The target is an alpha-L-fucosidase C-terminal domain-containing protein from the PVC group of bacteria, and the sequence here may cover just one domain. The site combines strands and loops, with hydrophobic side chains among charged ones.

Target: MGGRPIRSLVNENLAPYCQEDIRFTVKEGNLYAFVLARPTKDIVIKTLATGGLYEDEIARVSMLGSDERIEWNRSAAGLAIKLPQTLPGQRVVGFEIPAQ

Starting nanobody (VHH): QVQLVESGGGSVQAGGSLRLSCAASGNIDSILFMGWFRQGPGKEREGVASILVVNGRTYYTDSVKGRFTISQDNAKNTIYLQMNSLKPEDTAMYFCAGQPKTISLPRDPDDNLYWGRGTQVTVSS

Backbone model:
Amino acid sequence: MGGRPIRSLVNENLAPYCQEDIRFTVKEGNLYAFVLARPTKDIVIKTLATGGLYEDEIARVSMLGSDERIEWNRSAAGLAIKLPQTLPGQRVVGFEIPAQ
Amino acid sequence: QVQLVESGGGSVQAGGSLRLSCAASGNIDSILFMGWFRQGPGKEREGVASILVVNGRTYYTDSVKGRFTISQDNAKNTIYLQMNSLKPEDTAMYFCAGQPKTISLPRDPDDNLYWGRGTQVTVSS
């Protein structure tokens, strides 16, 4: 059965972040998505799905602090990013999504 | 923590115009995008238009480009959707939505957004 967290009370969050916890920033027109826990499986950013609020085309996704080519696919289910082979840093992993 | 209240829906003849409003209150600094979804009879909910709150960049689905304009009034914490040249296929419940800067509840995708209650737009031929 598992209960849902109450969304309006999330600022009481005593649980650690997991890789489905994403923080966004914008700098110089580019969107950045930070995965707030070190990912152990493919990452799906559900709010960047086609047909949602972010309508811009996504042409490139890169990982901050890495030259690794990122494999990704965007669909109605979200922006799926294949788990990178080598993750920089210890916890938070950032992705840059340039504006088109 | 964020409340969204739509207004401005109604019935119009094809070719007419309507202006929707969505007022945001609560923790509005937490919002990254605001925008509009719509759901027509027997159809899935779809994105219509959105605005990136920090810089005002706008986005539109193809079927409304050139007819609909999204804008914001940051002093009133309100976005608008100006809908011109309305067609019967624009008939739908229109929902205001907001995406927060942090998505921290990973269980249900629909629970990642703030939602208004919706306002009906009906376009008759």
């Amino acid at each position: 059965m598992g209960g849902r967290p109450i969304r309006s009370l999330v600022n009481e969050n005593l649980a650690p972040y997991c890789q489905e916890d994403i923080r966004f920033t914008v700098k110089e027109g580019n969107l950045y998505a930070f995965v707030l826990a070190r990912p152990t499986k493919d990452i799906v950013i559900k709010t960047l799905a086609t047909g949602g609020l972010y309508e811009d085309e996504i042409a490139r996704v890169s990982m901050l602090g890495s030259d690794e080519r990122i494999e990704w696919n965007r669909s109605a289910a979200g922006l799926a990013i294949k788990l990178p082979q080598t993750l920089p840093g210890q916890r938070v992993v950032g992705f840059e999504i340039p504006a088109q | 923590q964020v409340q969204l209240v739509e207004s401005g829906g109604g019935s119009v003849q094809a070719g007419g115009s309507l202006r929707l409003s969505c007022a945001a209150s609560g923790n509005i600094d937490s919002i990254l995008f605001m925008g509009w979804f719509r759901q027509g009879p027997g159809k899935e909910r779809e994105g219509v238009a959105s605005i990136l709150v920090v810089n005002g960049r706008t986005y539109y689905t193809d079927s409304v480009k050139g007819r609909f304009t999204i804008s914001q009034d940051n002093a009133k914490n309100t976005i608008y959707l100006q809908m011109n040249s309305l067609k019967p296929e624009d008939t739908a419940m229109y929902f205001c939505a907001g995406q927060p800067k942090t998505i921290s509840l990973p269980r249900d995708p629909d629970d990642n957004l703030y939602w208004g209650r919706g306002t009906q737009v009906t376009v008759s031929s």

Both chains are numbered sequentially, with no antibody numbering scheme. At the start, the binder's CDR3 pairs backbone to backbone with the target strand at I22 and F24. CDR1, CDR2 and framework residues cover target V26 and the loop from G51 to D56, which presents L53 and Y54.

Every structure and outcome below comes from prediction, and no binding has been measured. Each mutant is made from, and compared with, the best design so far, called the parent.

## Mutant 1: F33->H, Y59->F

With F33->H and Y59->F, the binder is predicted to hold the target far less firmly. In the parent, CDR1's F33 rests on target L53 and Y54, and CDR2's Y59 lies along target Y54, E55 and D56. The mutant cannot be placed reliably. A polar histidine may suit that hydrophobic patch poorly, but the missing tyrosine hydroxyl could also matter.

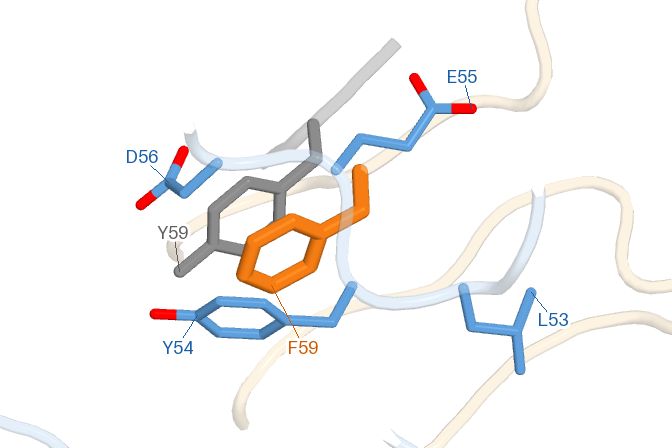
Y59->F, with the old side chain in gray, the new one in orange and target L53, Y54, E55 and D56 in blue. Dashes in these pictures mark polar contacts in a single prediction; the description keeps to bonds found in a majority of the models.

## Mutant 2: L32->V

The L32->V mutant is classed as affinity-reducing in the prediction. CDR1's L32 sits against target F24, and with valine there the model settles on no trustworthy arrangement. The shorter, beta-branched side chain may fail to reach the ring.

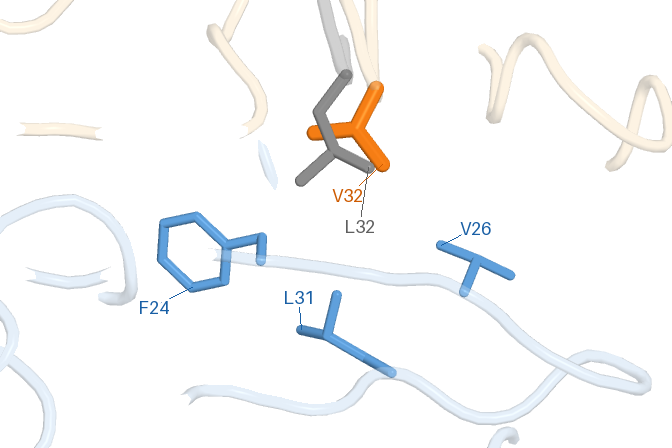
L32->V beside target F24, V26 and L31.

## Mutant 3: L113->Y

Our model suggests that L113->Y greatly enhances recognition of the target. This CDR3 leucine only grazes target R7, T47 and L53, whereas tyrosine settles against T47 and L53. The larger ring probably fills space that leucine leaves open, outweighing the loss of binder F33's contact with target L53 and binder P109's with target K46. This mutant becomes the parent.

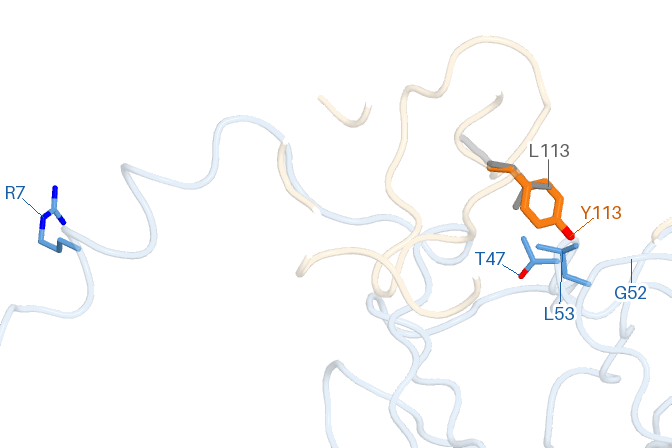
L113->Y with target R7, T47, G52 and L53.

## Mutant 4: K101->I, L105->M

Once K101->I and L105->M are in CDR3, affinity is expected to be much lower. Position 101 keeps its backbone hydrogen bond to target F24. Position 105 keeps its backbone bond to target D21 but stops leaning on E20. That small change hardly explains so large a drop, and neither mutation can be singled out.

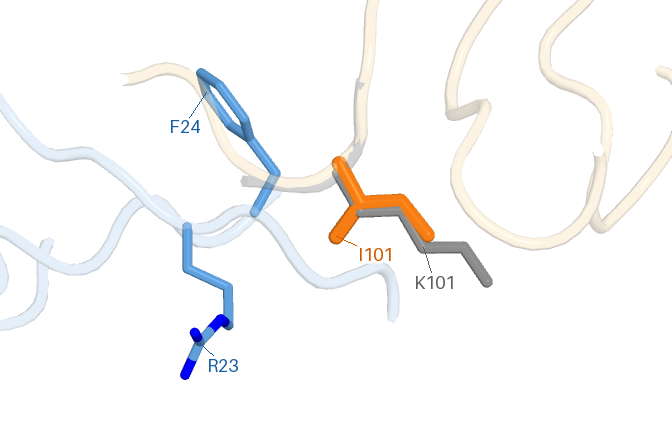
K101->I next to target R23 and F24.

## Mutant 5: I31->L, P106->S

In the I31->L, P106->S variant, predicted recognition is improved over the parent. CDR1 position 31 has no lasting target contact with either residue. In CDR3, serine touches target E20 where the parent's proline makes no stable contact. Binder I103 and L105 now press on target I22, and L105 pairs its backbone with that of target E20, although binder N112 leaves target T47.

Removing proline's constraint may let the loop seat more closely, but I31->L could contribute. Both mutations are carried forward.

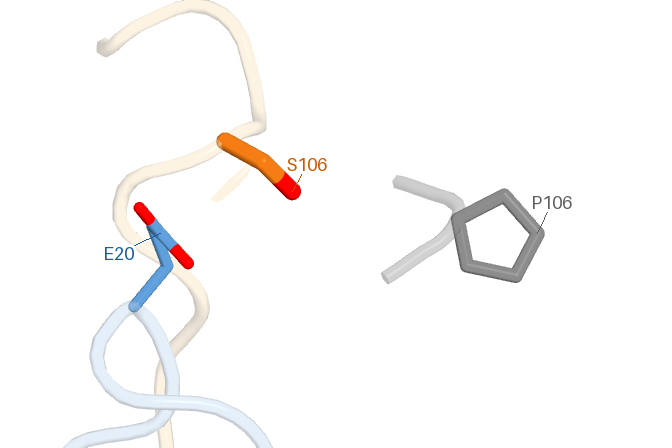
P106->S near target E20, with the old binder laid onto the new pose.

## Mutant 6: F33->W, T102->P

With F33->W and T102->P, the modelled grip on the target is far weaker. The parent's F33 touches target Y54 and its T102 hydrogen-bonds to target R23, while the mutant has no dependable placement. Proline may distort the CDR3 stretch that pairs with the target strand, and tryptophan may be too bulky in CDR1.

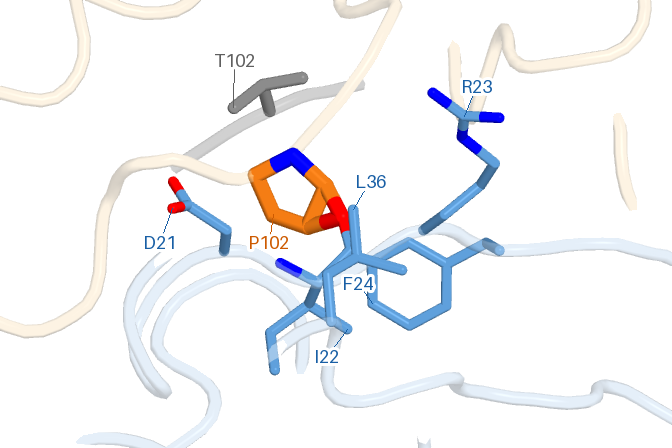
T102->P with target D21, I22, R23, F24 and L36.

## Mutant 7: F33->L, M34->L

For F33->L with M34->L, both in CDR1, the computed classification is affinity-enhancing. The parent's F33 reaches only target Y54, while leucine meets both L53 and Y54. Binder L32 also picks up target L31. Leucine may fit this hydrophobic patch better than a flat ring. Position 34 has no persistent target contact either way, though it could help shape the loop. The pair joins the parent.

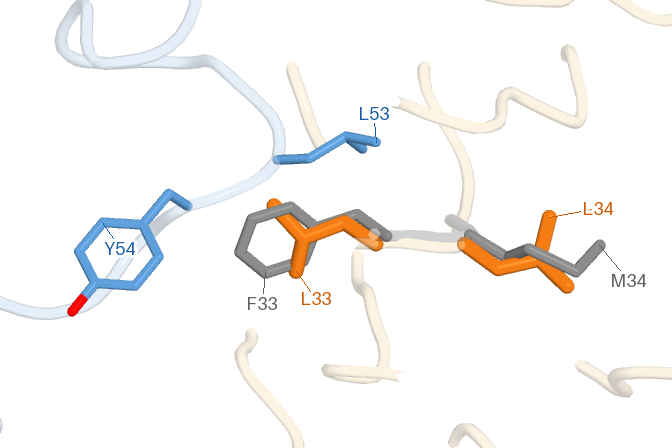
F33->L and M34->L with target L53 and Y54.

## Mutant 8: L105->Q

Our model suggests that L105->Q has little effect on recognition, so the parent stays. In CDR3, L105 lies against target E20, I22, V44 and I45. Glutamine covers similar ground, keeps the backbone pairing with target E20, and hydrogen-bonds to E20 and the backbones of V44 and K46. The cost of stripping water from its amide may cancel what those bonds provide.

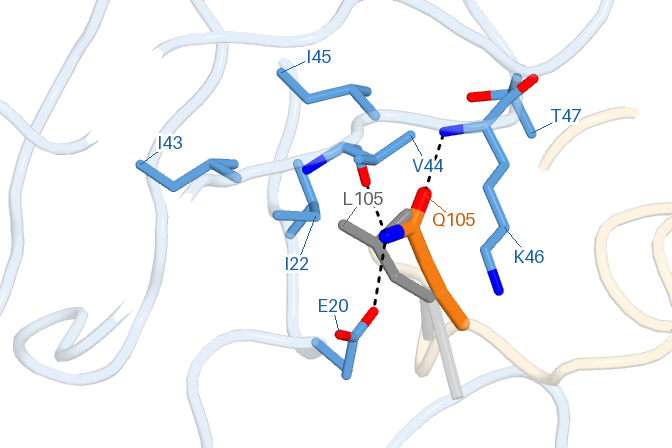
L105->Q among target E20, I22 and I43 through T47.

## Mutant 9: L33->P, L105->F

Once L33->P and L105->F are in the sequence, predicted affinity is far lower. Proline still touches target L53 and Y54, but phenylalanine gives up leucine's contacts with target I22, V44 and I45. The binder shifts, breaking the backbone bond between its G47 and target G51 and pulling its L52 off target V26. A stiffened CDR1 or a crowded CDR3 could be responsible.

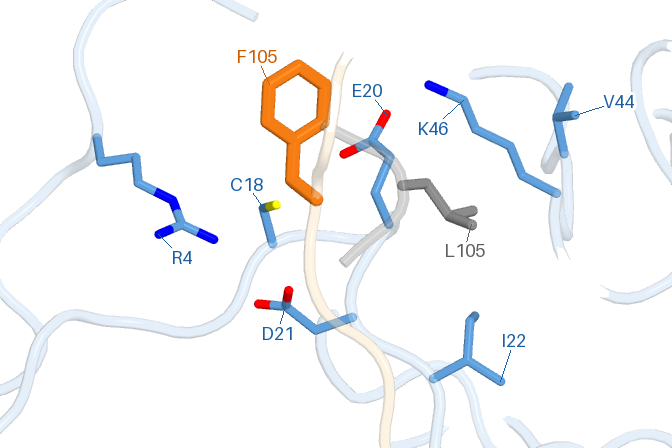
L105->F with target R4, C18, E20, D21, I22, V44 and K46.

## Mutant 10: S50->F, S106->L

In the S50->F, S106->L variant, modelled recognition is much poorer than in the parent. CDR2's S50 hydrogen-bonds to the backbone of target L53. Phenylalanine spreads over target L53, Y54 and E55 but cannot make that bond, and binder G47 loses its bond to target G51. Leucine at 106 still touches target E20, so the likelier culprit is the ring wedging the target loop away.

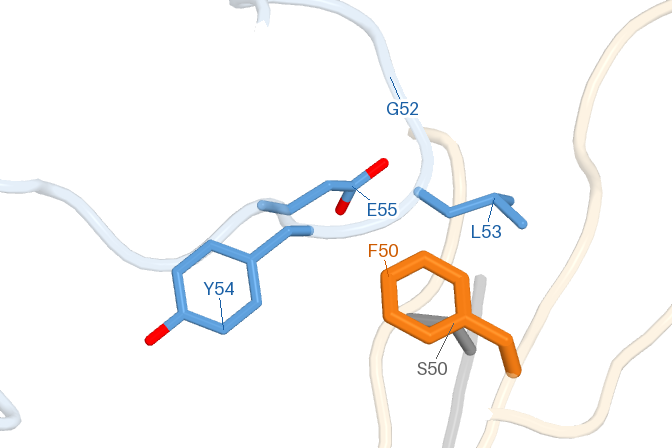
S50->F against target G52, L53, Y54 and E55.

## Mutant 11: I103->W, D111->W

With I103->W and D111->W in CDR3, the binder is expected to hold on less firmly. W103 keeps the backbone bond to target I22 but trades target F24 for K46, and binder L105 loses its backbone bond to that lysine. Position 111 goes from brushing target M1 to no consistent contact. Those losses may explain the drop, though neither tryptophan is tested alone.

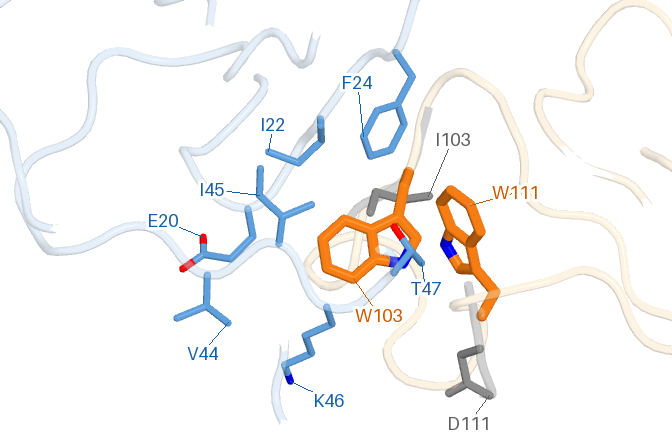
I103->W and D111->W with target E20, I22, F24 and V44 through T47.

## Mutant 12: Y59->E, S106->G

The Y59->E, S106->G mutant falls in the affinity-reducing class, as computed. Glutamate loses tyrosine's contact with target Y54 and puts a negative charge near target D56, which probably repels it. Glycine at 106 keeps only a trace of serine's contact with target E20 and may also loosen CDR3.

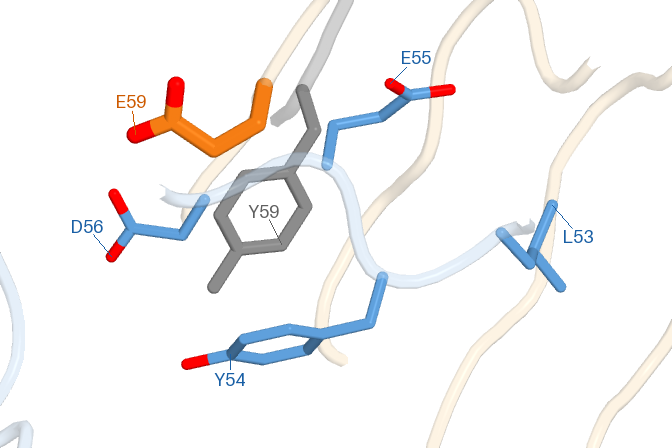
Y59->E alongside target L53, Y54, E55 and D56.

## Mutant 13: D111->G

Our model suggests that D111->G leaves recognition about the same. This CDR3 aspartate only skims target M1, so there seems little to lose when glycine makes no regular contact. A new backbone bond from binder R107 to target K46 brings no clear gain, and the parent is kept.

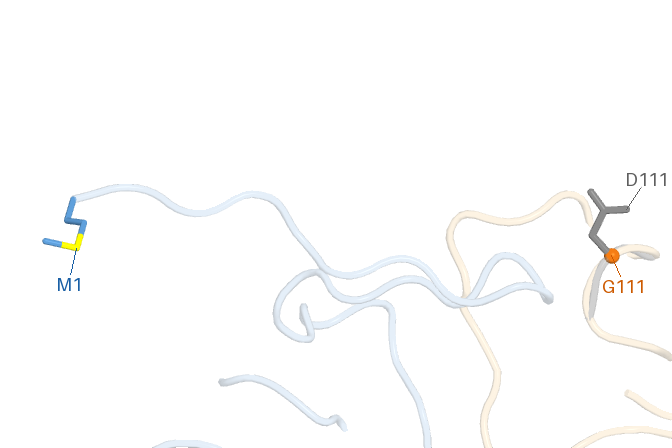
D111->G near target M1.

## Mutant 14: L33->F, A97->D

Once L33->F and A97->D are in place, computed affinity is much lower. Restoring phenylalanine keeps target Y54 but gives up L53. At the base of CDR3, position 97 is only in glancing contact with target L53 as either residue. A charge beside that hydrophobic side chain may be costly, although the contacts alone do not account for the size of the drop.

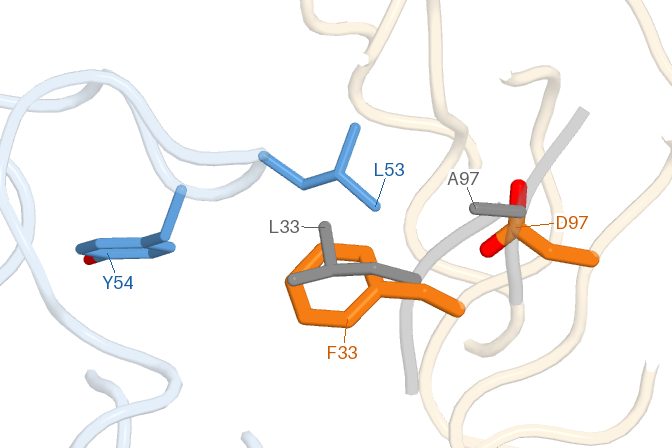
L33->F and A97->D with target L53 and Y54.

## Mutant 15: S50->T, L52->F

In the CDR2 variant S50->T, L52->F, predicted recognition is far poorer than in the parent. Threonine preserves the bond to the backbone of target L53, and phenylalanine adds target L31 and Y54 to leucine's contact with V26. However, binder V54 comes off target V26 and binder Y113 off target T47. Extra bulk here may prevent other parts of the binder from seating.

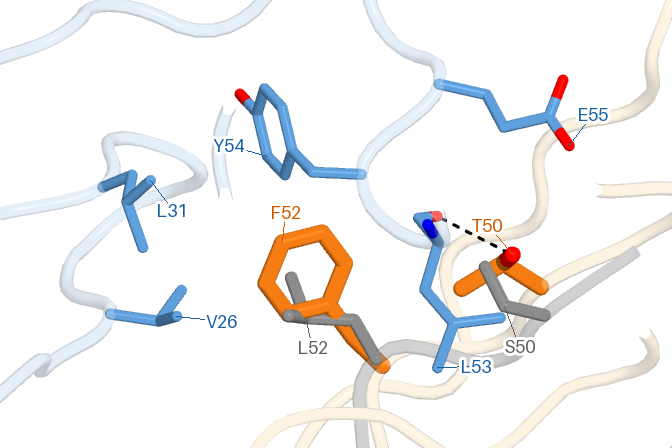
S50->T and L52->F with target V26, L31, L53, Y54 and E55.

## Mutant 16: D111->S

With D111->S, the binder is predicted to hold the target about as firmly, and the parent stands. Aspartate's faint contact with target M1 goes, and serine finds no stable partner. As with glycine, this suggests that the aspartate contributes little.

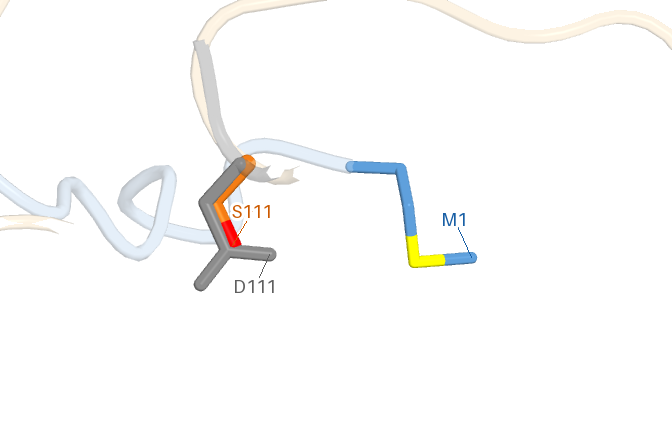
D111->S near target M1.

## Mutant 17: T102->E, R107->M

For T102->E with R107->M, both in CDR3, the predicted classification is roughly affinity-neutral. Glutamate replaces threonine's hydrogen bond to target R23 with a salt bridge. Methionine loses arginine's contact with target L9 and only brushes K46. A gain and a loss may cancel, or both may be minor. Neither mutation is kept.

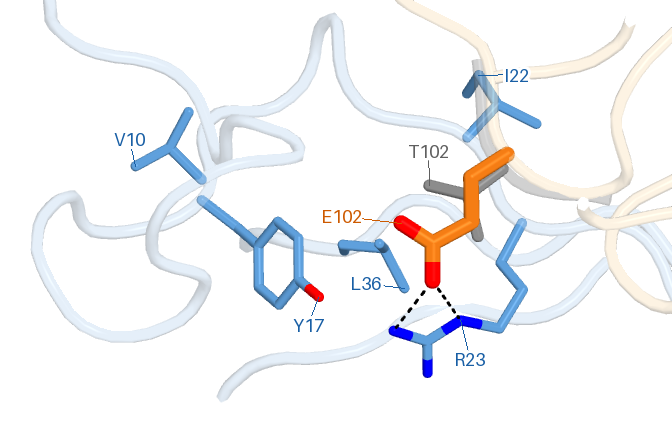
T102->E with target V10, Y17, I22, R23 and L36.

## Mutant 18: I103->Y, L105->G

Our model suggests that I103->Y with L105->G scarcely affects recognition, so the parent remains. Glycine gives up leucine's packing against target E20, I22, V44 and I45 but retains the backbone bonds to E20 and K46. Tyrosine keeps isoleucine's contacts, including target F24, and adds hydrogen bonds to target T47 and the K46 backbone. It may compensate for the missing leucine, or position 105 may matter mostly for its backbone.

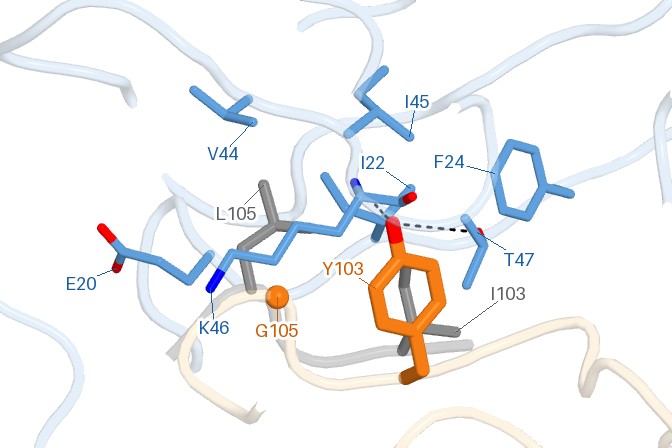
I103->Y and L105->G with target E20, I22, F24 and V44 through T47.

## What this target wants

The best design overall is mutant 7, which carries I31->L, F33->L, M34->L, P106->S and L113->Y and is predicted to bind far better than the start.

Final sequence: QVQLVESGGGSVQAGGSLRLSCAASGNIDSLLLLGWFRQGPGKEREGVASILVVNGRTYYTDSVKGRFTISQDNAKNTIYLQMNSLKPEDTAMYFCAGQPKTISLSRDPDDNYYWGRGTQVTVSS

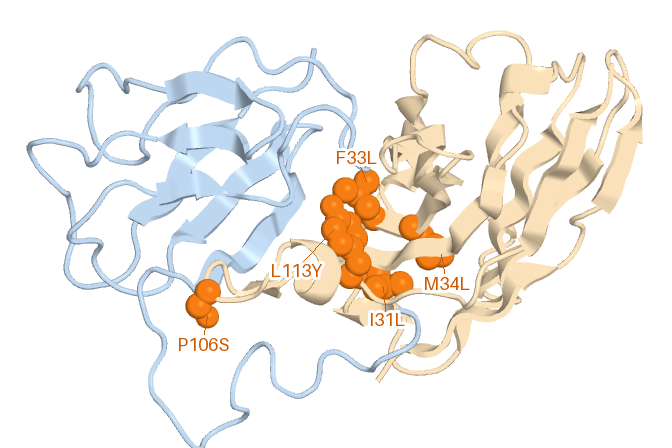
The whole final complex, with the target in pale blue, the binder in pale orange and the side chains that differ from the start as orange spheres.

The predictions favor close hydrophobic cover around target L53 and Y54. Tyrosine at binder 113, spanning target T47 and L53, is the only gain traced to a single mutation. The favored binder also has leucine at 33, phenylalanine at 37, tyrosine at 59 and a small hydrogen-bonding serine at 50. Nearby, binder L32 covers target F24, binder L52 and V54 cover target V26, and binder R57 forms a salt bridge with target D56.

They also favor intact backbone pairing, from binder 101, 103 and 105 to target F24, I22 and E20, and from binder G47 to target G51. In the binder, isoleucine at 103 and serine at 106 suit that arrangement, while 105 accepts glutamine and 111 accepts glycine or serine.

On the binder, the predictions argue against shortening L32 to valine. From paired mutations, and so less certainly, they disfavor added bulk at 50 and 52, proline at 33 or 102, tryptophan at 33 or 103, and negative charge at 59 or 97. Extra contacts at one position are no guarantee of better predicted binding, especially when they cost contacts elsewhere.